# Substitutions in a minibinder against a CGNR zinc finger protein

The starting design is an 80-residue, three-helix minibinder against a zinc finger CGNR domain-containing protein from Actinomycetes.

Target: MHFNPYGGPAAQVAAGLVNMPGATAAELLRMMREVGMSLTRLTEAEAAQARAWGGRIRAVFAEPDADRRIDLVNELLAETACRPFISRHDGLPAHLHYAGEDDTLTRRIRAFTAGGLAHLLCEDAGRIGACAREGCEFVFVDTSRNGRRRFCSTRCATRVHVAEHRARAT

Starting design: SDNDYDPDEIYREWEALAEEIKALIARGGSADSPEAQELLDRMIEINAKADGDDPSDEEAIDSAGWARIQFRMLFRHPPD

Structure prediction before any mutation:
């Protein structure tokens, strides 16, 4: 696995866990694989642990204060007990790994997501957040070029934008 | 970037897409069906326009992972 500066697979998995609290093991596995994690199976026990971890991660996305956001991620990192290392597996360019192949899948998921959030906060802490639409409980990672996302989805963004446009016209 | 893009047009494009997703779900389709891939591609394009990105830009492709997550969540929480 490797990062880009604005939230590669690790940060996207973190947001996905937060946003999918009722997901089945199959749904979580598919999400993780689609964003590039190399796992082939996920038990229901591991899925339950991942969902609970998503509940823990939510506080990071919901926290508006950058220093408290960092403190929360440092608490998550300490809990994972990860040992980061540089990997050159399969001829890929050197990249950072947060957990080894000998770790349980649950520890690997926790290390991967906490490490991804830590990397993202170091690059641009403004690229994560809670959706700005009133009544929406989803969180987001902003991977766009301009870094100005305020909403979890185009659905929420367009609904707020249209309502604001109509209010100005009256 | 498409700075001249009409927000009302983005909303209409999203609503049209949402109706097609609901129709696919109603006939028993899944996020993995061949029809779903075309809908996902349209969602990626709409998301890029909403973010001010060029949908043909390779950087817009880098954000596709998030769109895939959102797309699957629509099959859990269909559009109204």
């Amino acid at each position: 696995m490797h990062f880009n500066p604005y939230g590669g697979p690790a940060a996207q998995v973190a947001a996905g866990l937060v946003n999918m609290p009722g997901a089945t093991a199959a749904e979580l596995l598919r999400m993780m694989r689609e964003v590039g994690m190399s796992l082939t199976r996920l038990t229901e026990a591991e899925a339950a642990q991942a969902r609970a971890w998503g509940g823990r991660i939510r506080a990071v996305f919901a926290e508006p204060d950058a220093d408290r956001r960092i403190d929360l991620v440092n608490e998550l990192l300490a809990e994972t007990a990860c040992r980061p290392f540089i990997s050159r597996h399969d001829g890929l360019p050197a990249h950072l790994h947060y957990a080894g192949e000998d770790d349980t899948l649950t520890r690997r998921i926790r290390a991967f997501t906490a490490g991804g959030l830590a990397h993202l906060l170091c690059e641009d802490a403004g690229r994560i957040g809670a959706c700005a639409r009133e009544g929406c409980e989803f969180v987001f990672v902003d991977t766009s070029r301009n870094g100005r996302r305020r909403f979890c989805s185009t659905r929420c963004a367009t609904r707020v934008h249209v309502a604001e446009h109509r209010a100005r016209a009256t | 970037s498409d700075n001249d893009y009409d927000p009302d047009e983005i909303y209409r494009e999203w609503e049209a897409l949402a109706e097609e997703i609901k129709a696919l779900i109603a006939r028993g389709g899944s996020a993995d069906s061949p029809e779903a891939q075309e809908l996902l591609d349209r969602m990626i394009e709409i998301n890029a326009k909403a973010d001010g990105d060029d949908p043909s830009d390779e950087e817009a492709i880098d954000s596709a992972g998030w769109a895939r997550i959102q797309f699957r969540m629509l099959f859990r929480h269909p559009p109204d």

Structures and effects on binding alike are computed predictions, not measurements.

The binder's third helix lays Trp66, Ile69 and Met73 across a target surface that includes Gln12, Met20, Met31 and Phe140, while its Arg72 and Arg76 pair with target Glu34 and Glu27. The first two helices meet the target between Ser144 and Val162.

## Lysine in place of Arg68

Binder Arg68, in the third helix, rests against target Glu34. Predicted affinity is essentially unchanged with lysine, so arginine stays. Lysine makes the same contact, probably because it too is long and positive.

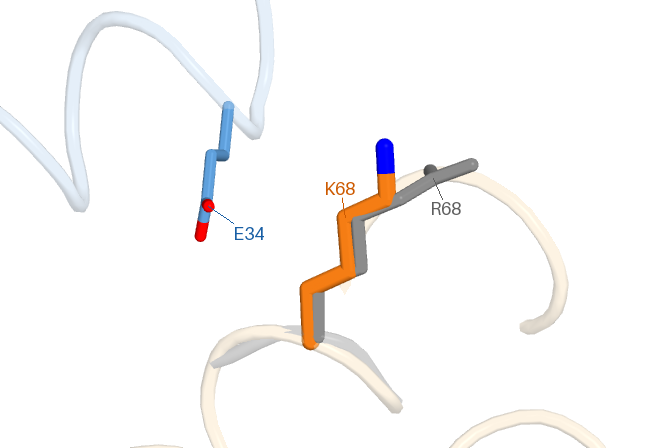
Lysine in place of Arg68 beside target Glu34, with the old side chain gray, the new orange and target residues blue. Throughout, dashed lines are the polar contacts of just the one model drawn; only those that persist from model to model count as bonds in the text.

## Aspartate in place of Arg76

Besides pairing with target Glu27, binder Arg76 hydrogen-bonds to the target's Gly22 backbone. The variant performs comparably in silico and is set aside. Aspartate faces the like-charged Glu27 but takes over binder Asp32's salt bridge to target Arg30, which may compensate.

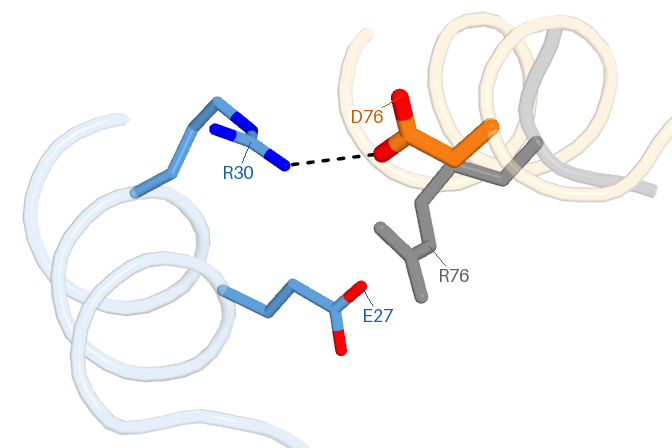
Aspartate in place of Arg76 near target Glu27 and Arg30, with the old binder overlaid on the new pose.

## Glutamate in place of Asp8

In the first helix, binder Asp8 only grazes target Val162 and His165. Glutamate outperforms it in silico and is kept. The extra methylene seems to supply the reach to lean on Val162 and form a salt bridge with target Arg166.

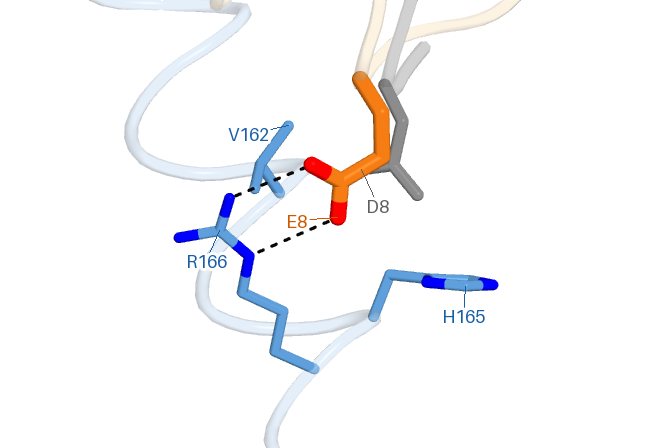
Glutamate in place of Asp8, with target Val162, His165 and Arg166.

## Phenylalanine in place of Ala50, asparagine in place of Asp51

In the second helix, binder Ala50 touches target Thr154, and binder Asp51 pairs with target Arg149. Predicted affinity is higher, and both substitutions carry forward. The phenylalanine spans target Thr154 and Ala157, while the asparagine gives up the salt bridge. Added nonpolar contact may outweigh that loss, though neither substitution is tested alone.

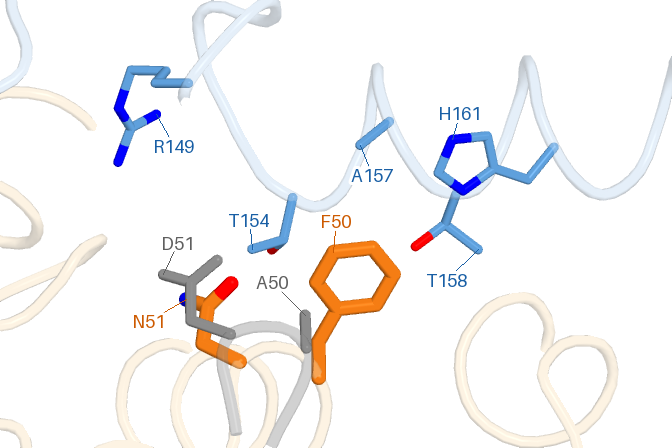
Phenylalanine and asparagine in place of Ala50 and Asp51, near target Arg149, Thr154 and Ala157.

## Glutamate in place of Gln70

Binder Gln70, in the third helix, touches target Ser153 and hydrogen-bonds to the neighboring Cys152 backbone. This variant underperforms the best design so far in silico and is dropped. The hydrogen bond disappears, plausibly because glutamate lacks glutamine's amide donor.

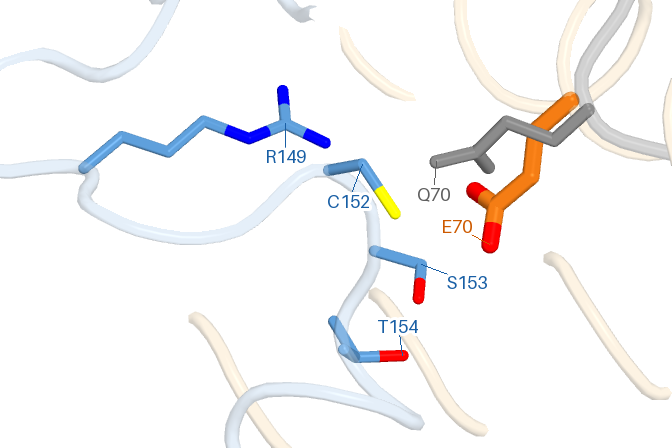
Glutamate in place of Gln70, with target Cys152 and Ser153.

## Valine in place of Ile69, serine in place of Asp80

Binder Ile69 contacts target Gln12 and Met31; the binder's terminal Asp80 pairs with target Arg155 and Arg159. Predicted affinity holds level, and neither substitution is kept. Valine retains only Met31, and serine forfeits both salt bridges. New packing elsewhere may offset this.

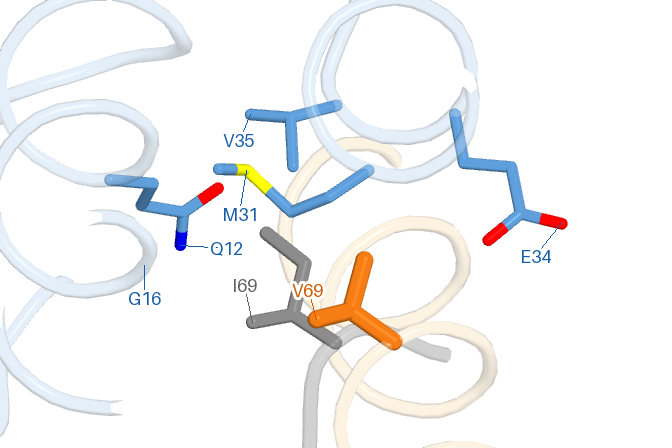
Valine in place of Ile69, among target Gln12, Met31 and Val35.

## Valine in place of Glu45, glutamate in place of Asn47, tyrosine in place of Asp53, tryptophan in place of Gly65

Of these binder residues, only Asn47 in the second helix has a steady partner, hydrogen-bonding to target Thr154. The variant outperforms in silico and becomes the best design so far.

The binder shifts position. Its loop residue Tyr53 lies against target Ser144 and Arg145 and hydrogen-bonds to the target backbone at Thr143 and Arg145. Trp65, in its third helix, covers target Gly8, Pro9 and Val35. Binder Glu47 pairs with target Arg149, while the valine makes no lasting contact. The two rings probably cover unused surface, but the gain belongs to the four substitutions together.

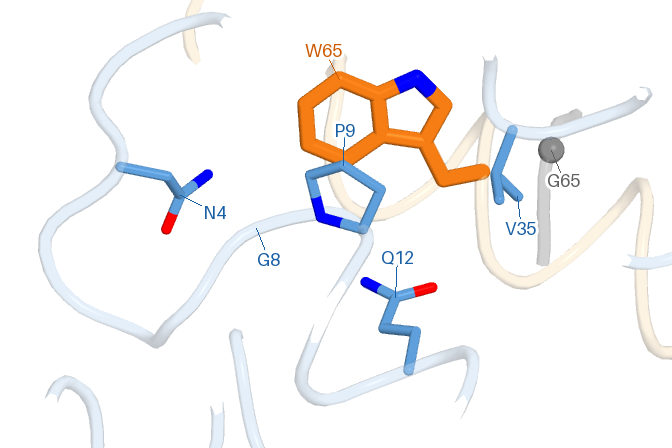
Tryptophan in place of Gly65, with target Gly8, Pro9 and Val35.

## Glutamate in place of Tyr53 and Asp62, phenylalanine in place of Leu74, lysine in place of Arg76

Binder Tyr53 holds the target's Thr143–Arg145 loop. Along the binder's third helix, Asp62 hydrogen-bonds to target Asn4, Leu74 touches target Arg155, and Arg76 meets target Gly22, Ala23 and Glu27. Predicted affinity is lower, and the set is discarded. In a shifted pose, both glutamates largely disengage, phenylalanine still meets Arg155, and lysine keeps only the Glu27 salt bridge. Several losses could contribute.

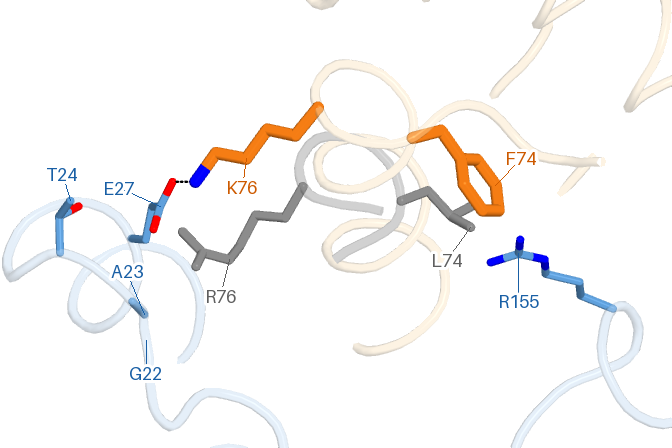
Lysine and phenylalanine in place of Arg76 and Leu74, with target Gly22, Glu27 and Arg155.

## Aspartate in place of Tyr53, lysine in place of Arg76

Binder Tyr53 and Arg76 both hydrogen-bond to backbone in target loops. The new pair underperforms in silico and is not kept. Aspartate loses steady contact, and lysine again holds only target Glu27, suggesting that the lost packing and backbone bonds matter at one or both sites.

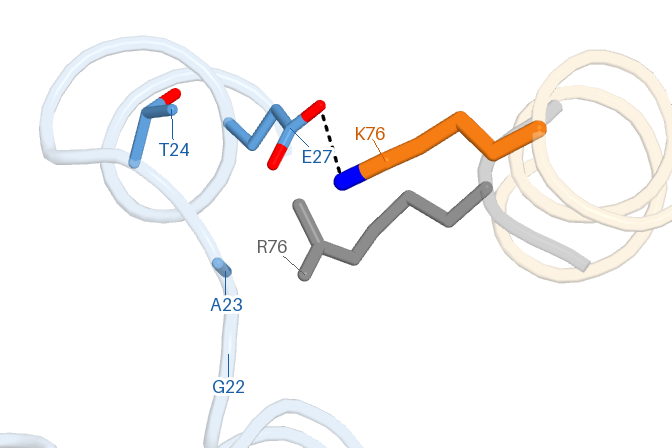
Lysine in place of Arg76, beside target Gly22, Ala23 and Glu27.

## Glutamine in place of Glu47, asparagine in place of Arg76

Binder Glu47 and Arg76 form salt bridges with target Arg149 and Glu27. With the neutral amides, predicted affinity is far lower, so both originals stay. Glutamine hydrogen-bonds to target Thr154, asparagine scarcely reaches Glu27, and binder Asp62 and Trp66 release target Gln12. Losing both charge pairs may loosen the wider interface.

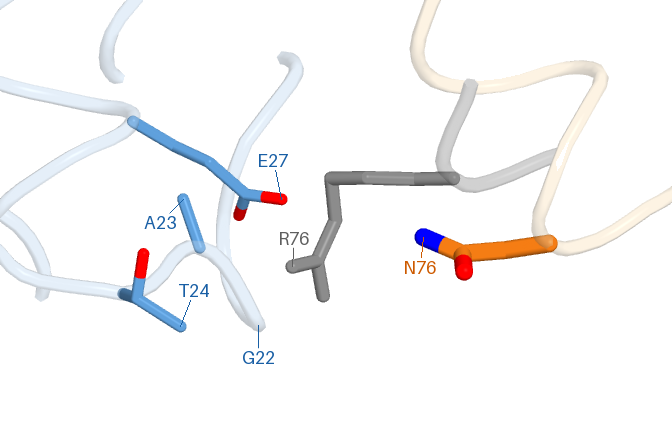
Asparagine in place of Arg76, near target Gly22 and Glu27.

## Alanine in place of Asp2, leucine in place of Glu15

Binder Asp2, near the chain's start, has no steady partner; Glu15, in its first helix, touches target Thr158. The variant roughly ties in silico and is not adopted. Alanine stays free and leucine keeps the Thr158 contact, which apparently needs no charge.

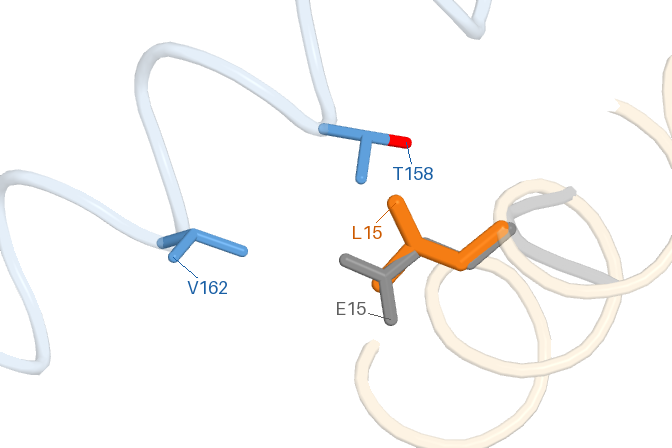
Leucine in place of Glu15, with target Thr158 and Val162.

## Alanine in place of Asp2, lysine in place of Asn3

Next to the unengaged Asp2, binder Asn3 brushes target Arg145. Predicted affinity hardly moves, and neither substitution is kept. Alanine now touches Arg145 while lysine finds no partner, so this tail probably contributes little.

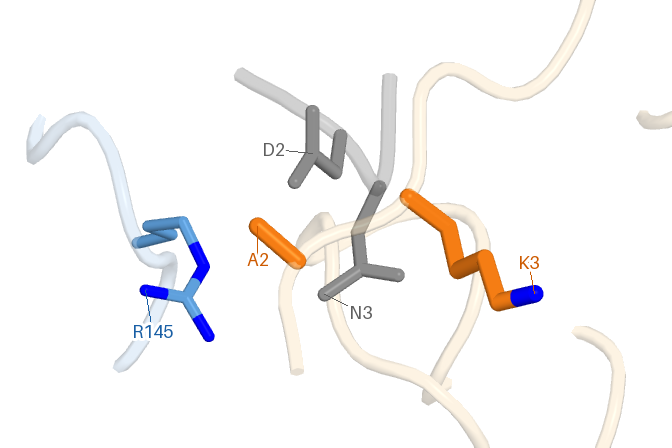
Alanine and lysine in place of Asp2 and Asn3 near target Arg145, with the old binder overlaid on the new pose.

## Asparagine in place of Tyr53

Binder Tyr53 packs and hydrogen-bonds along target Thr143–Arg145. Asparagine underperforms by a wide margin in silico, and tyrosine stays. The smaller side chain only skims the loop. As aspartate and glutamate also disengage here, the ring's reach and surface likely matter, although the contacts do not explain why this drop is larger.

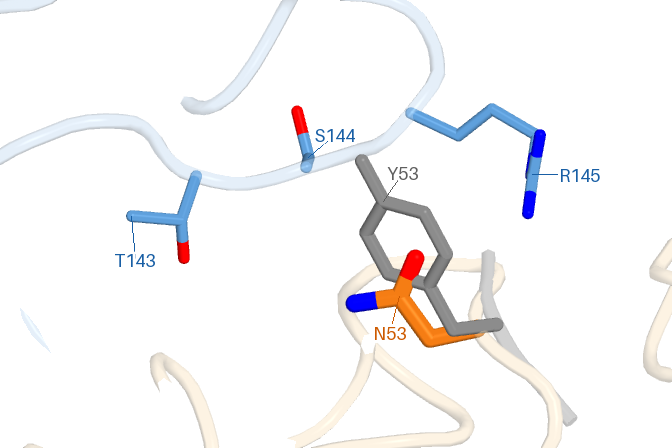
Asparagine in place of Tyr53, with target Thr143, Ser144 and Arg145.

## Aspartate in place of Glu8, glutamine in place of Tyr11, histidine in place of Glu47, glutamate in place of Trp65

Binder Glu8 and Tyr11 meet the target helix around His161, binder Glu47 pairs with target Arg149, and binder Trp65 covers the target's Pro9 patch. Predicted affinity is much lower, and the variant is dropped. No reliable binding arrangement emerges, so new contacts cannot be read. Removing two rings and a salt bridge may weaken too many sites at once.

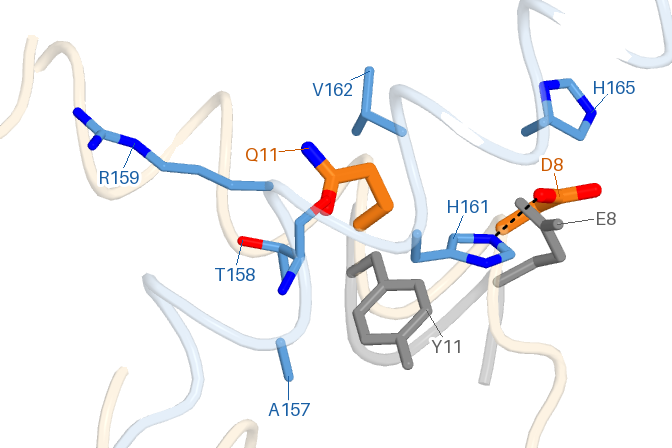
Glutamine and aspartate in place of Tyr11 and Glu8, with target Ala157, Thr158 and His161.

## Phenylalanine in place of Leu74

Binder Leu74 rests on target Arg155. Phenylalanine alone underperforms in silico, so leucine remains. The ring still touches Arg155, but binder Tyr53 and Asp62 lose hydrogen bonds to target Arg145 and Gln12. Its bulk may disturb the fit, though the local contact offers no explanation.

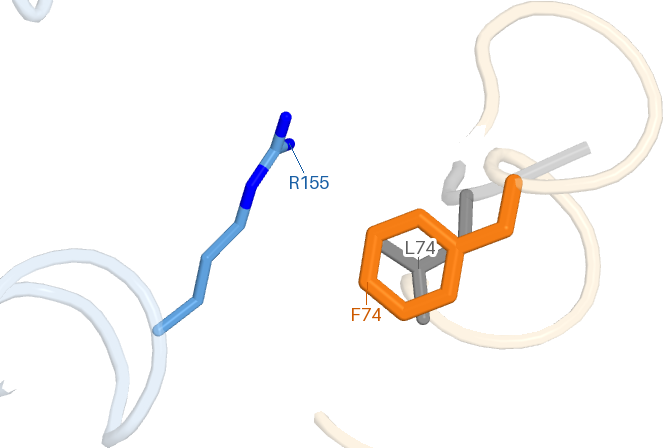
Phenylalanine in place of Leu74, beside target Arg155.

## The final design and what the target wants

The best design overall carries Glu8, Val45, Glu47, Phe50, Asn51, Tyr53 and Trp65. Its interface is confidently modelled, and its predicted affinity is far higher than the starting design's.

Final design: SDNDYDPEEIYREWEALAEEIKALIARGGSADSPEAQELLDRMIVIEAKFNGYDPSDEEAIDSAWWARIQFRMLFRHPPD

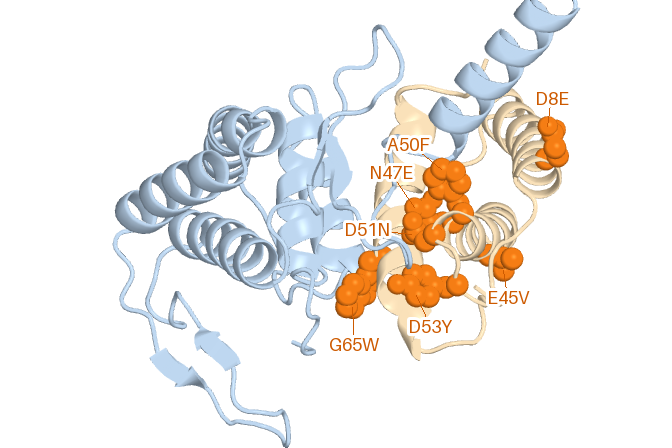
The final complex, with the target pale blue, the binder pale orange and side chains that differ from the start as orange spheres.

The predictions favor large nonpolar side chains at binder positions 65, 66 and 73, though the last two are never varied, with isoleucine or valine at 69. Tyrosine at 53, against the target's Thr143–Arg145 loop, has the clearest individual support. Glutamate is preferred to aspartate at binder position 8. Phenylalanine at 50 and glutamate at 47, both near target Arg149, are supported only in combinations. So is arginine at 76, where aspartate is tolerated in the starting design.

The predictions disfavor small polar or acidic residues at binder position 53, phenylalanine at 74, glutamate at 70, and neutralizing 47 and 76 together.